# Mutational analysis of a minibinder against a ribonuclease P protein

The starting design was an 87-residue minibinder modelled against the ribonuclease P protein component of a Hydrogenedentes bacterium, with its third strand paired to the edge of the target's β-sheet and its second helix resting on the sheet's face. All structures and effects on binding described here were inferred by computation, and none was measured.

Target sequence: MSLLMAGQNAFPPCEHLTKRAEYLHVYEHGRKWVGRQFIFYLVRDEGVDRRFGVAVTRKVGNAVVRNRVKRYIREAYRHHRHRLDTGIVMVIVARPYAAQLTCAESHDAIGGLFESGGVLSE

Starting binder sequence: MKKKRKSAILEFDENDLLIGARAENAPVRRALRKLGPGASVARALMIIARALAREAGDDDDDDDWVEFDLDIEPLPGGGYRIEITVN

A model of the two together, with the target as the first chain:
């Protein structure tokens, strides 16, 4: 099930597709955490320092809403940057529900993804 | 958008495996050649985000950070297309 189809169908089928095939993709190509608001992709790559990207679908809202969501994600990244591992490439994809979060909620959600991904140090 | 635009188009089948990729910019097209048929969404996004960041100049890099918009559409016959644009 694609990310779009999951969103259109209100939807657990992408969770059902996490069985065997999705595990193989994660182990071979990177790790993925799927939440209600965000999807976090992580690949470790000794050839880079840090690379970080954010993607926001048009279904999140108009340009003002999308830019606000991107800003919250960027601010969360800057807050944690000094603790992030090197040798990582990360992409955060904002799902439509991300538009409903406050700044504080977005920061908490993104911090939790970083912790779950094991990319923060003390 | 910020007036400068680099983009790529990725197409995936119903199993989230890459079936097509294209871009107008030569450096981005070269990065797309690293993606074979059947690449996962995670790998495709990783490679394209890095390539678009290089082309957008955001790697000038106050913070090693790239922002992009996704425009995602279903394909006739199944699967979907993602257009990725760097802001």
């Amino acid at each position: 099930m694609s990310l779009l189809m999951a969103g259109q169908n209100a939807f657990p089928p992408c969770e059902h597709l996490t069985k065997r095939a999705e595990y193989l993709h994660v182990y071979e190509h990177g790790r993925k955490w799927v939440g209600r608001q965000f999807i976090f992709y992580l690949v470790r790559d000794e050839g880079v320092d840090r690379r970080f990207g954010v993607a926001v679908t048009r279904k999140v809202g108009n340009a003002v809403v999308r830019n606000r969501v991107k800003r919250y994600i960027r601010e969360a990244y800057r807050h944690h940057r000094h603790r992030l591992d090197t040798g990582i490439v990360m992409v955060i994809v904002a799902r439509p529900y991300a538009a409903q979060l406050t700044c504080a909620e977005s920061h908490d959600a993104i911090g939790g993804l970083f912790e779950s991904g094991g990319v923060l140090s003390e | 958008m910020k007036k400068k635009r680099k983009s790529a188009i990725l197409e995936f089948d119903e199993n989230d495996l890459l079936i097509g990729a294209r871009a107008e910019n030569a450096p981005v097209r070269r990065a797309l050649r690293k993606l074979g048929p059947g690449a996962s969404v995670a790998r495709a996004l990783m490679i394209i985000a890095r390539a678009l960041a290089r082309e957008a100049g955001d790697d000038d890099d106050d913070d090693d950070w790239v922002e992009f918009d996704l425009d995602i559409e279903p394909l006739p016959g199944g699967g979907y297309r993602i257009e990725i644009t760097v802001n």

Binder residues D64, V66, F68 and L70 made backbone hydrogen bonds along the target segment from F52 to R58. Between them, binder W65 lay against target F52, V54, I73, R74 and Y77, binder E67 formed a salt bridge with target R74, and binder D69 paired with target R66 and K70. From the binder's second helix, V41 and A42 met target Y41, M46 met target V89, and R50 met target R51. This design served as the first reference, and any mutant that outranked the reference replaced it.

## D69->E

The binder mutation D69->E was predicted to impair binding. In the reference, this third-strand aspartate formed salt bridges with target R66 and K70. Glutamate kept the charge and added a methylene group, which may have altered the geometry of the pairing, but the mutant could not be placed reliably on the target and the cause remained uncertain. The starting design stayed as the reference.

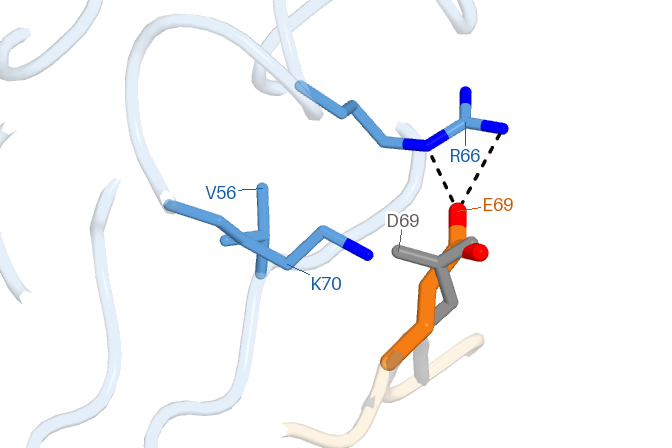
Binder D69->E beside target V56, R66 and K70, with the old side chain in gray, the new one in orange and target residues in blue. Dashes in these pictures mark polar contacts in a single prediction; some don't hold up in repeat predictions, and the text doesn't count them.

## L70->K

L70->K was predicted to diminish binding greatly and was discarded. The leucine, also in the third strand, had rested against target A55 and V93 while its backbone bonded to target V56 and R58. No dependable pose emerged for the lysine mutant. A plausible explanation was that a charged group, which is costly to remove from water, suited this nonpolar patch poorly.

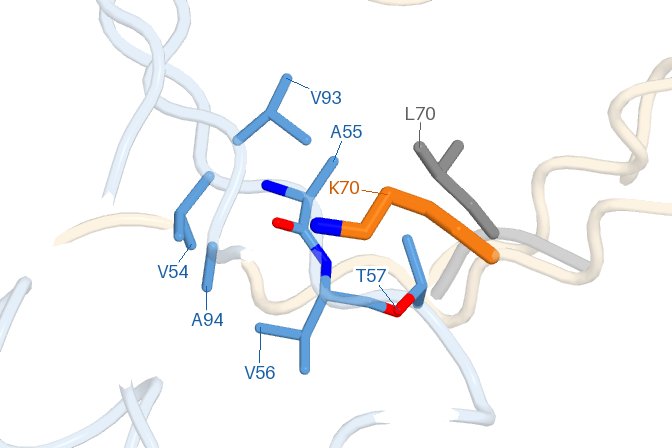
Binder L70->K with target V54, A55, V56, T57, V93 and A94.

## D69->F

Introducing D69->F was predicted to impair binding, so the reference was unchanged. Phenylalanine had no carboxylate with which to replace the aspartate's salt bridges to target R66 and K70. Loss of that charge pairing was a likely contributor, although the mutant's placement was too uncertain to reveal what the ring touched.

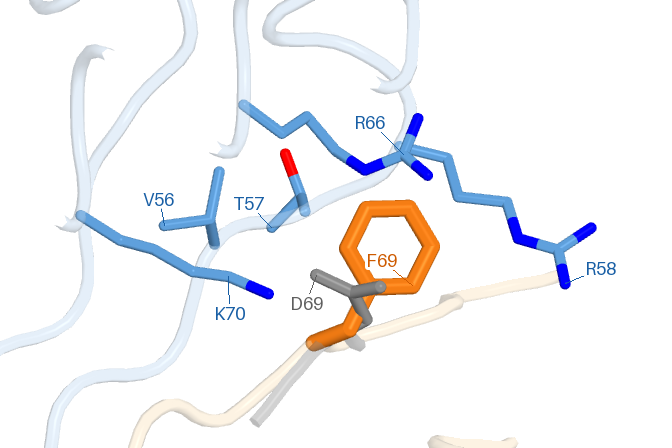
Binder D69->F with target V56, T57, R58, R66 and K70.

## R22->E

R22->E was predicted to boost binding greatly, and the mutant became the reference. Neither arginine nor glutamate at this second-strand position kept a consistent contact with the target. Elsewhere, binder T85 gained a hydrogen bond to target R58, and binder W65 lost its contact with target I73.

Local contacts did not explain so large an effect. Because the target site was rich in arginine and lysine, exchanging a positive charge for a negative one may have improved long-range electrostatics. An effect on the binder's own fold was also possible.

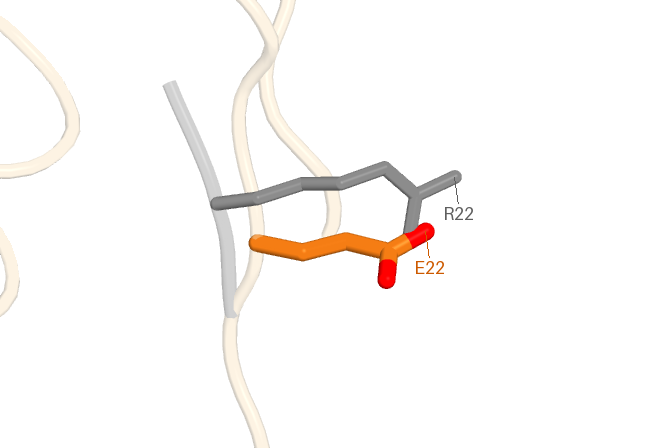
Binder R22->E, with no target residue near enough to be drawn.

## Y80->Q

In the binder's fourth strand, Y80->Q was predicted to improve binding. The tyrosine had made no persistent contact with the target, whereas the glutamine grazed target K32 and Y41. New contacts also appeared in and beside the second helix, where binder S40, A42 and L45 met target H29, L42 and Y41, respectively. The slimmer, more flexible side chain may have let this side of the binder settle closer to the sheet. The mutation was carried forward with R22->E.

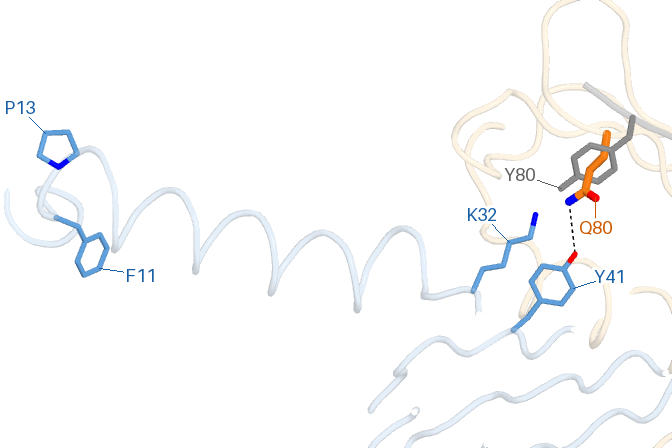
Binder Y80->Q with target F11, P13, K32 and Y41.

## D69->E on the R22->E + Y80->Q background

On the updated reference, D69->E was predicted to leave binding essentially unchanged and was not adopted. Glutamate preserved the salt bridges to target R66 and K70 and also touched target V56. The binder shifted, bringing its P37 against target L17 and E22 and its R43 into a salt bridge with target E28, while giving up contacts with target H29 and between binder A42 and target V43. Either acidic residue therefore seemed acceptable here, suggesting that the earlier penalty depended on the surrounding design.

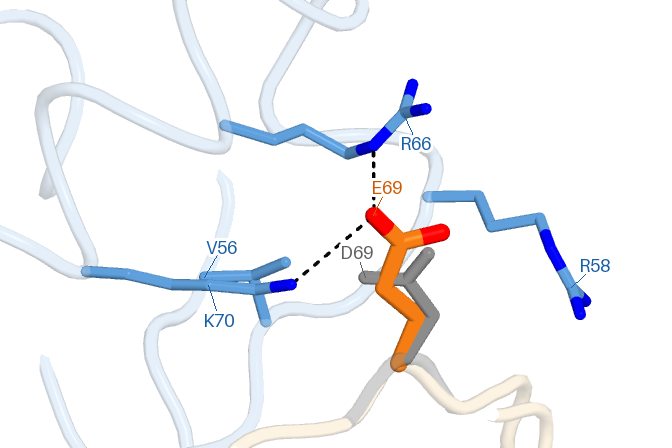
Binder D69->E with target V56, R58, R66 and K70.

## E67->P

E67->P was predicted to impair binding severely. The glutamate had lain against target K70 and formed a salt bridge with target R74 from the middle of the paired strand. Proline removed the charge, and its ring both restricts the backbone and eliminates an amide hydrogen, so it may also have distorted the strand. Without a trustworthy model of the complex, these explanations could not be separated. Binder E67 was retained.

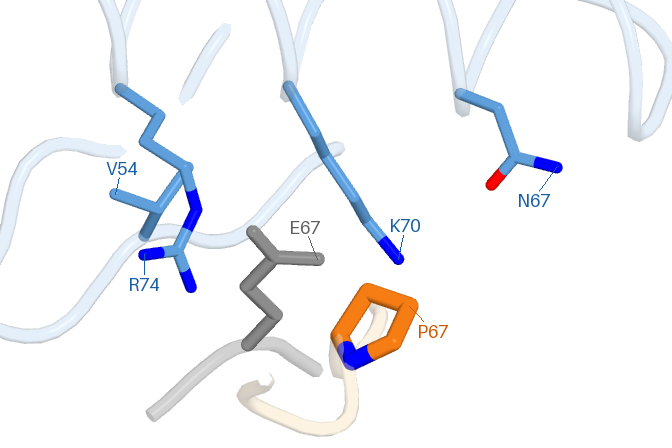
Binder E67->P with target V54, N67, K70 and R74.

## D16->E + D71->K

Together, D16->E + D71->K were predicted to diminish binding sharply, and neither was kept. At binder position 16, in the second strand, glutamate maintained the salt bridge to target K32. At position 71, in the third strand, lysine still lay against target R58 but lacked the aspartate's salt bridge to it. The pose moved, with binder L17 and S40 leaving target H29 and binder L45 leaving target Y41. A positive charge beside an arginine was the more obvious chemical liability, but neither mutation was tested alone.

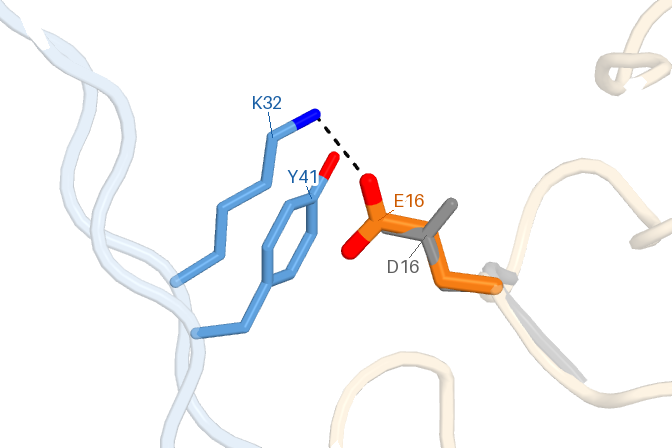
The binder's D16->E mutation with target K32 and Y41.

## A42->D

A42->D, in the second helix, was predicted to impair binding greatly and was dropped. The alanine had fitted against target Y41, L42 and V43, where the helix lay on the sheet. The mutant yielded no reliable arrangement of the complex. Aspartate probably introduced both bulk and a poorly solvated charge into a space suited to a methyl group.

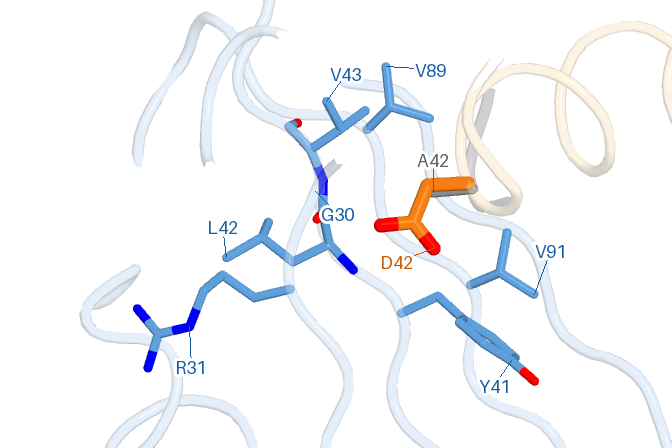
Binder A42->D with target G30, R31, Y41, L42, V43, V89 and V91.

## F68->W

The F68->W mutation was predicted to diminish binding by a wide margin. Phenylalanine had covered target G53, V54 and A55, while its backbone hydrogen-bonded to target V54 and V56. Glycine and alanine leave room for a ring above a strand, but the larger indole may have exceeded that room and disturbed the pairing. The mutant's position on the target was unresolved, and binder F68 stayed in the reference.

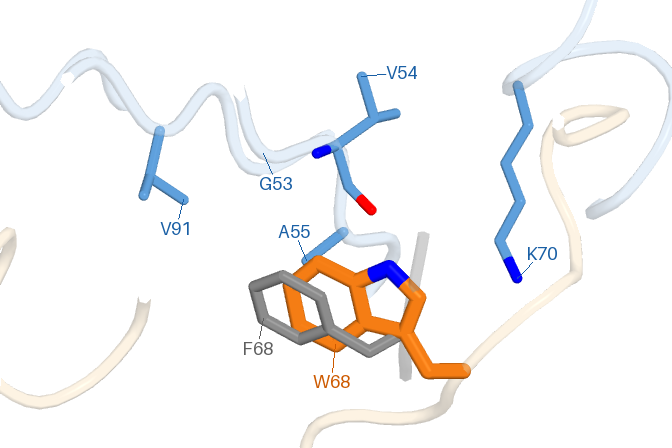
Binder F68->W with target G53, V54, A55, K70 and V91.

## D16->N + M46->F

The combination D16->N + M46->F was predicted to boost binding and became the new reference. Asparagine at binder position 16 gave up the salt bridge to target K32 and only brushed that residue. In the second helix, phenylalanine contacted target R51, F52 and V89, as methionine had. The pose shifted, so that binder L70 reached target T57, while binder S40 and A42 lost target H29 and V43, respectively. A rigid aromatic ring may have filled the site better than a flexible thioether chain, although this mutant alone could not apportion the gain.

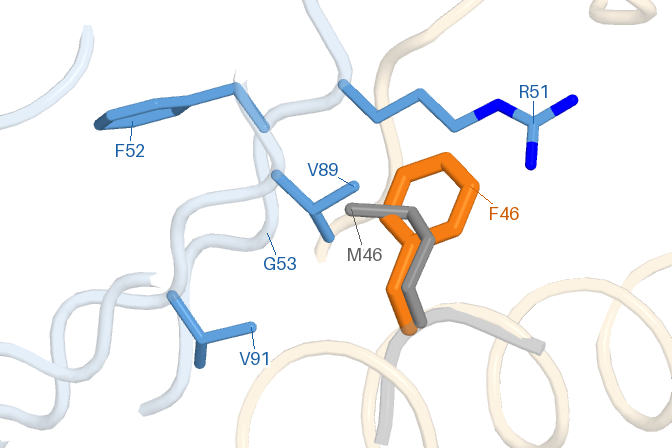
The binder's M46->F mutation with target R51, F52, G53, V89 and V91.

## L17->R + D69->E

L17->R + D69->E was predicted to have little effect on binding and was not carried forward. Binder L17, in the second strand, had touched target Y27, whereas arginine lay against target H29 and hydrogen-bonded to it. Binder E69 again kept the salt bridges to target R66 and K70 and reached target V56. Binder A42 and F68 also gained contacts with target V43 and V91, respectively, but these rearrangements brought no net advantage.

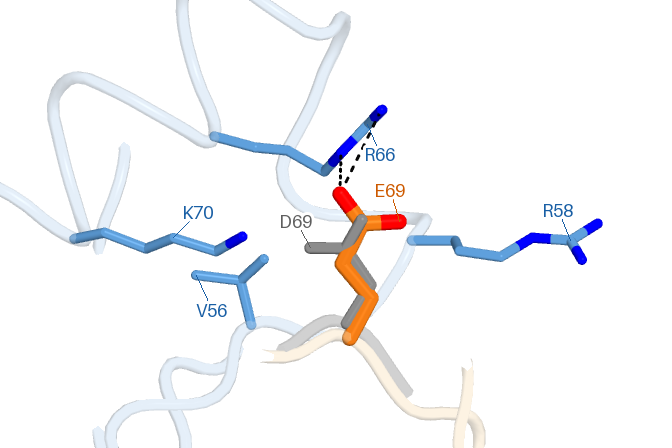
The binder's D69->E mutation with target V56, R58, R66 and K70.

## F46->M

The reversion F46->M was predicted to impair binding. Methionine contacted the same target residues, R51, F52 and V89, but the pose changed and binder E67 lost its contact with target V54. Since binder N16 was retained, this mutant isolated position 46 and supported a contribution from phenylalanine to the earlier gain. The unchanged partners suggested a difference in quality of fit. The reference kept F46.

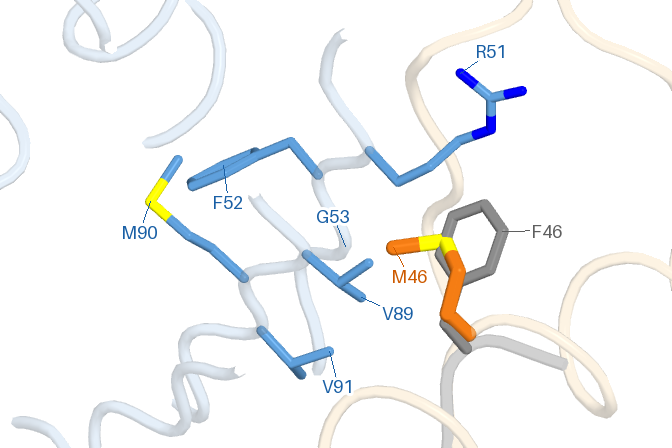
Binder F46->M with target R51, F52, G53, V89, M90 and V91.

## S40->P

With S40->P, binding was predicted to stay about the same. Serine, in the loop before the second helix, had touched target E28 and V43, and proline touched target H29 and V43. As the pose shifted, binder A42 regained target V43, while binder R43 and E67 lost packing against target D45 and V54, respectively. This loop apparently accommodated proline more readily than the paired strand had, but serine was kept.

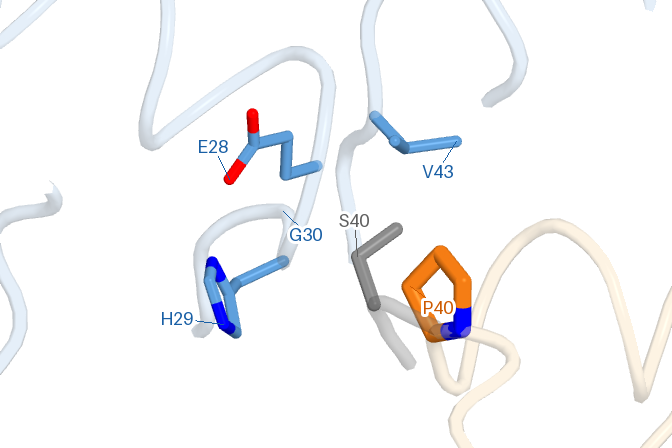
Binder S40->P with target E28, H29, G30 and V43.

## E24->Y + R33->F

E24->Y + R33->F was predicted to be roughly neutral for binding, and the reference stood. Binder position 24 lay in a loop and position 33 in the first helix, and neither engaged the target consistently before or after mutation. A shift in pose relieved a like-charge approach between binder R5 and target R58 and separated binder E67 from target V54. The added aromatic rings appeared to find no surface to bind.

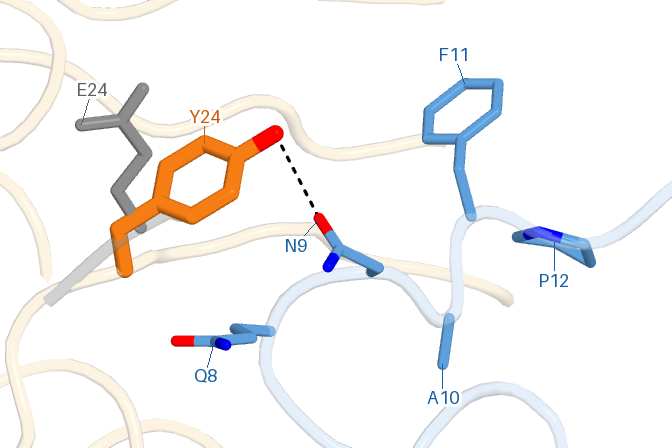
The binder's E24->Y mutation with target Q8, N9, A10, F11 and P12.

## I47->E

I47->E was predicted neither to improve nor to impair binding appreciably. The isoleucine, in the second helix, had no lasting contact with the target, whereas glutamate formed a salt bridge with target R51. The cost of desolvating and ordering the charged groups may have offset their attraction, and binder D64 already paired with that arginine in the reference. The mutation was not retained.

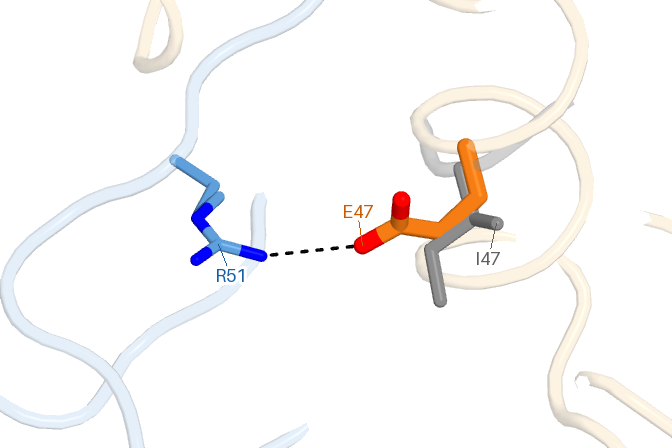
Binder I47->E with target R51.

## The design carrying D16->N + R22->E + M46->F + Y80->Q

The best design combined D16->N + R22->E + M46->F + Y80->Q. It was predicted to bind far better than the starting design, and its interface was modelled with confidence.

Final binder sequence: MKKKRKSAILEFDENNLLIGAEAENAPVRRALRKLGPGASVARALFIIARALAREAGDDDDDDDWVEFDLDIEPLPGGGQRIEITVN

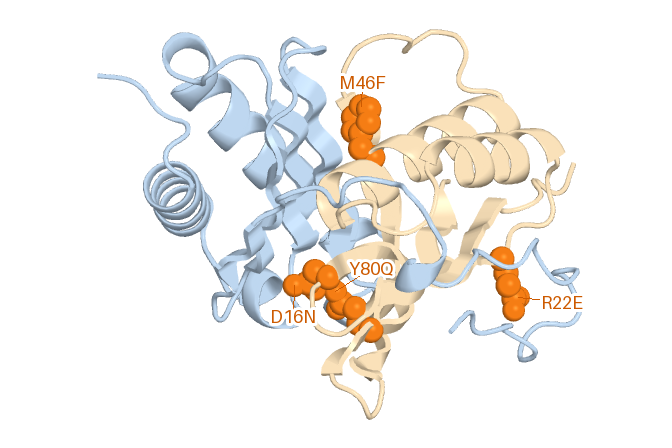
The whole final complex, with the target in pale blue, the binder in pale orange and the side chains that differ from the start as orange spheres.

The predictions favored a binder whose residues 64 to 71 extended the target's sheet, with nonpolar side chains covering the junction. Binder W65 lay against target F52, V54, R74 and Y77, F68 covered target G53 to A55, and L70 met target A55, T57 and V93. Acidic residues along the same stretch matched the surrounding basic surface: binder D64 paired with target R51, E67 with target R74, D69 with target R66 and K70, and D71 with target R58. Glutamate served about as well at position 69 in the later backgrounds. Binder D64 and W65 were never varied, so their roles rested on contacts alone.

On the second helix, the predictions favored a small nonpolar residue at binder position 42 and phenylalanine over methionine at 46. They also favored glutamine at 80, which hydrogen-bonded to target Y41 in the final model, and glutamate over arginine at 22, despite its lack of direct contact. They disfavored proline at 67, tryptophan at 68, phenylalanine at 69, charge at the packed positions 42 and 70 and, less certainly, lysine at 71. An extra salt bridge from position 47 and aromatic rings outside the contact surface offered no predicted gain in binding.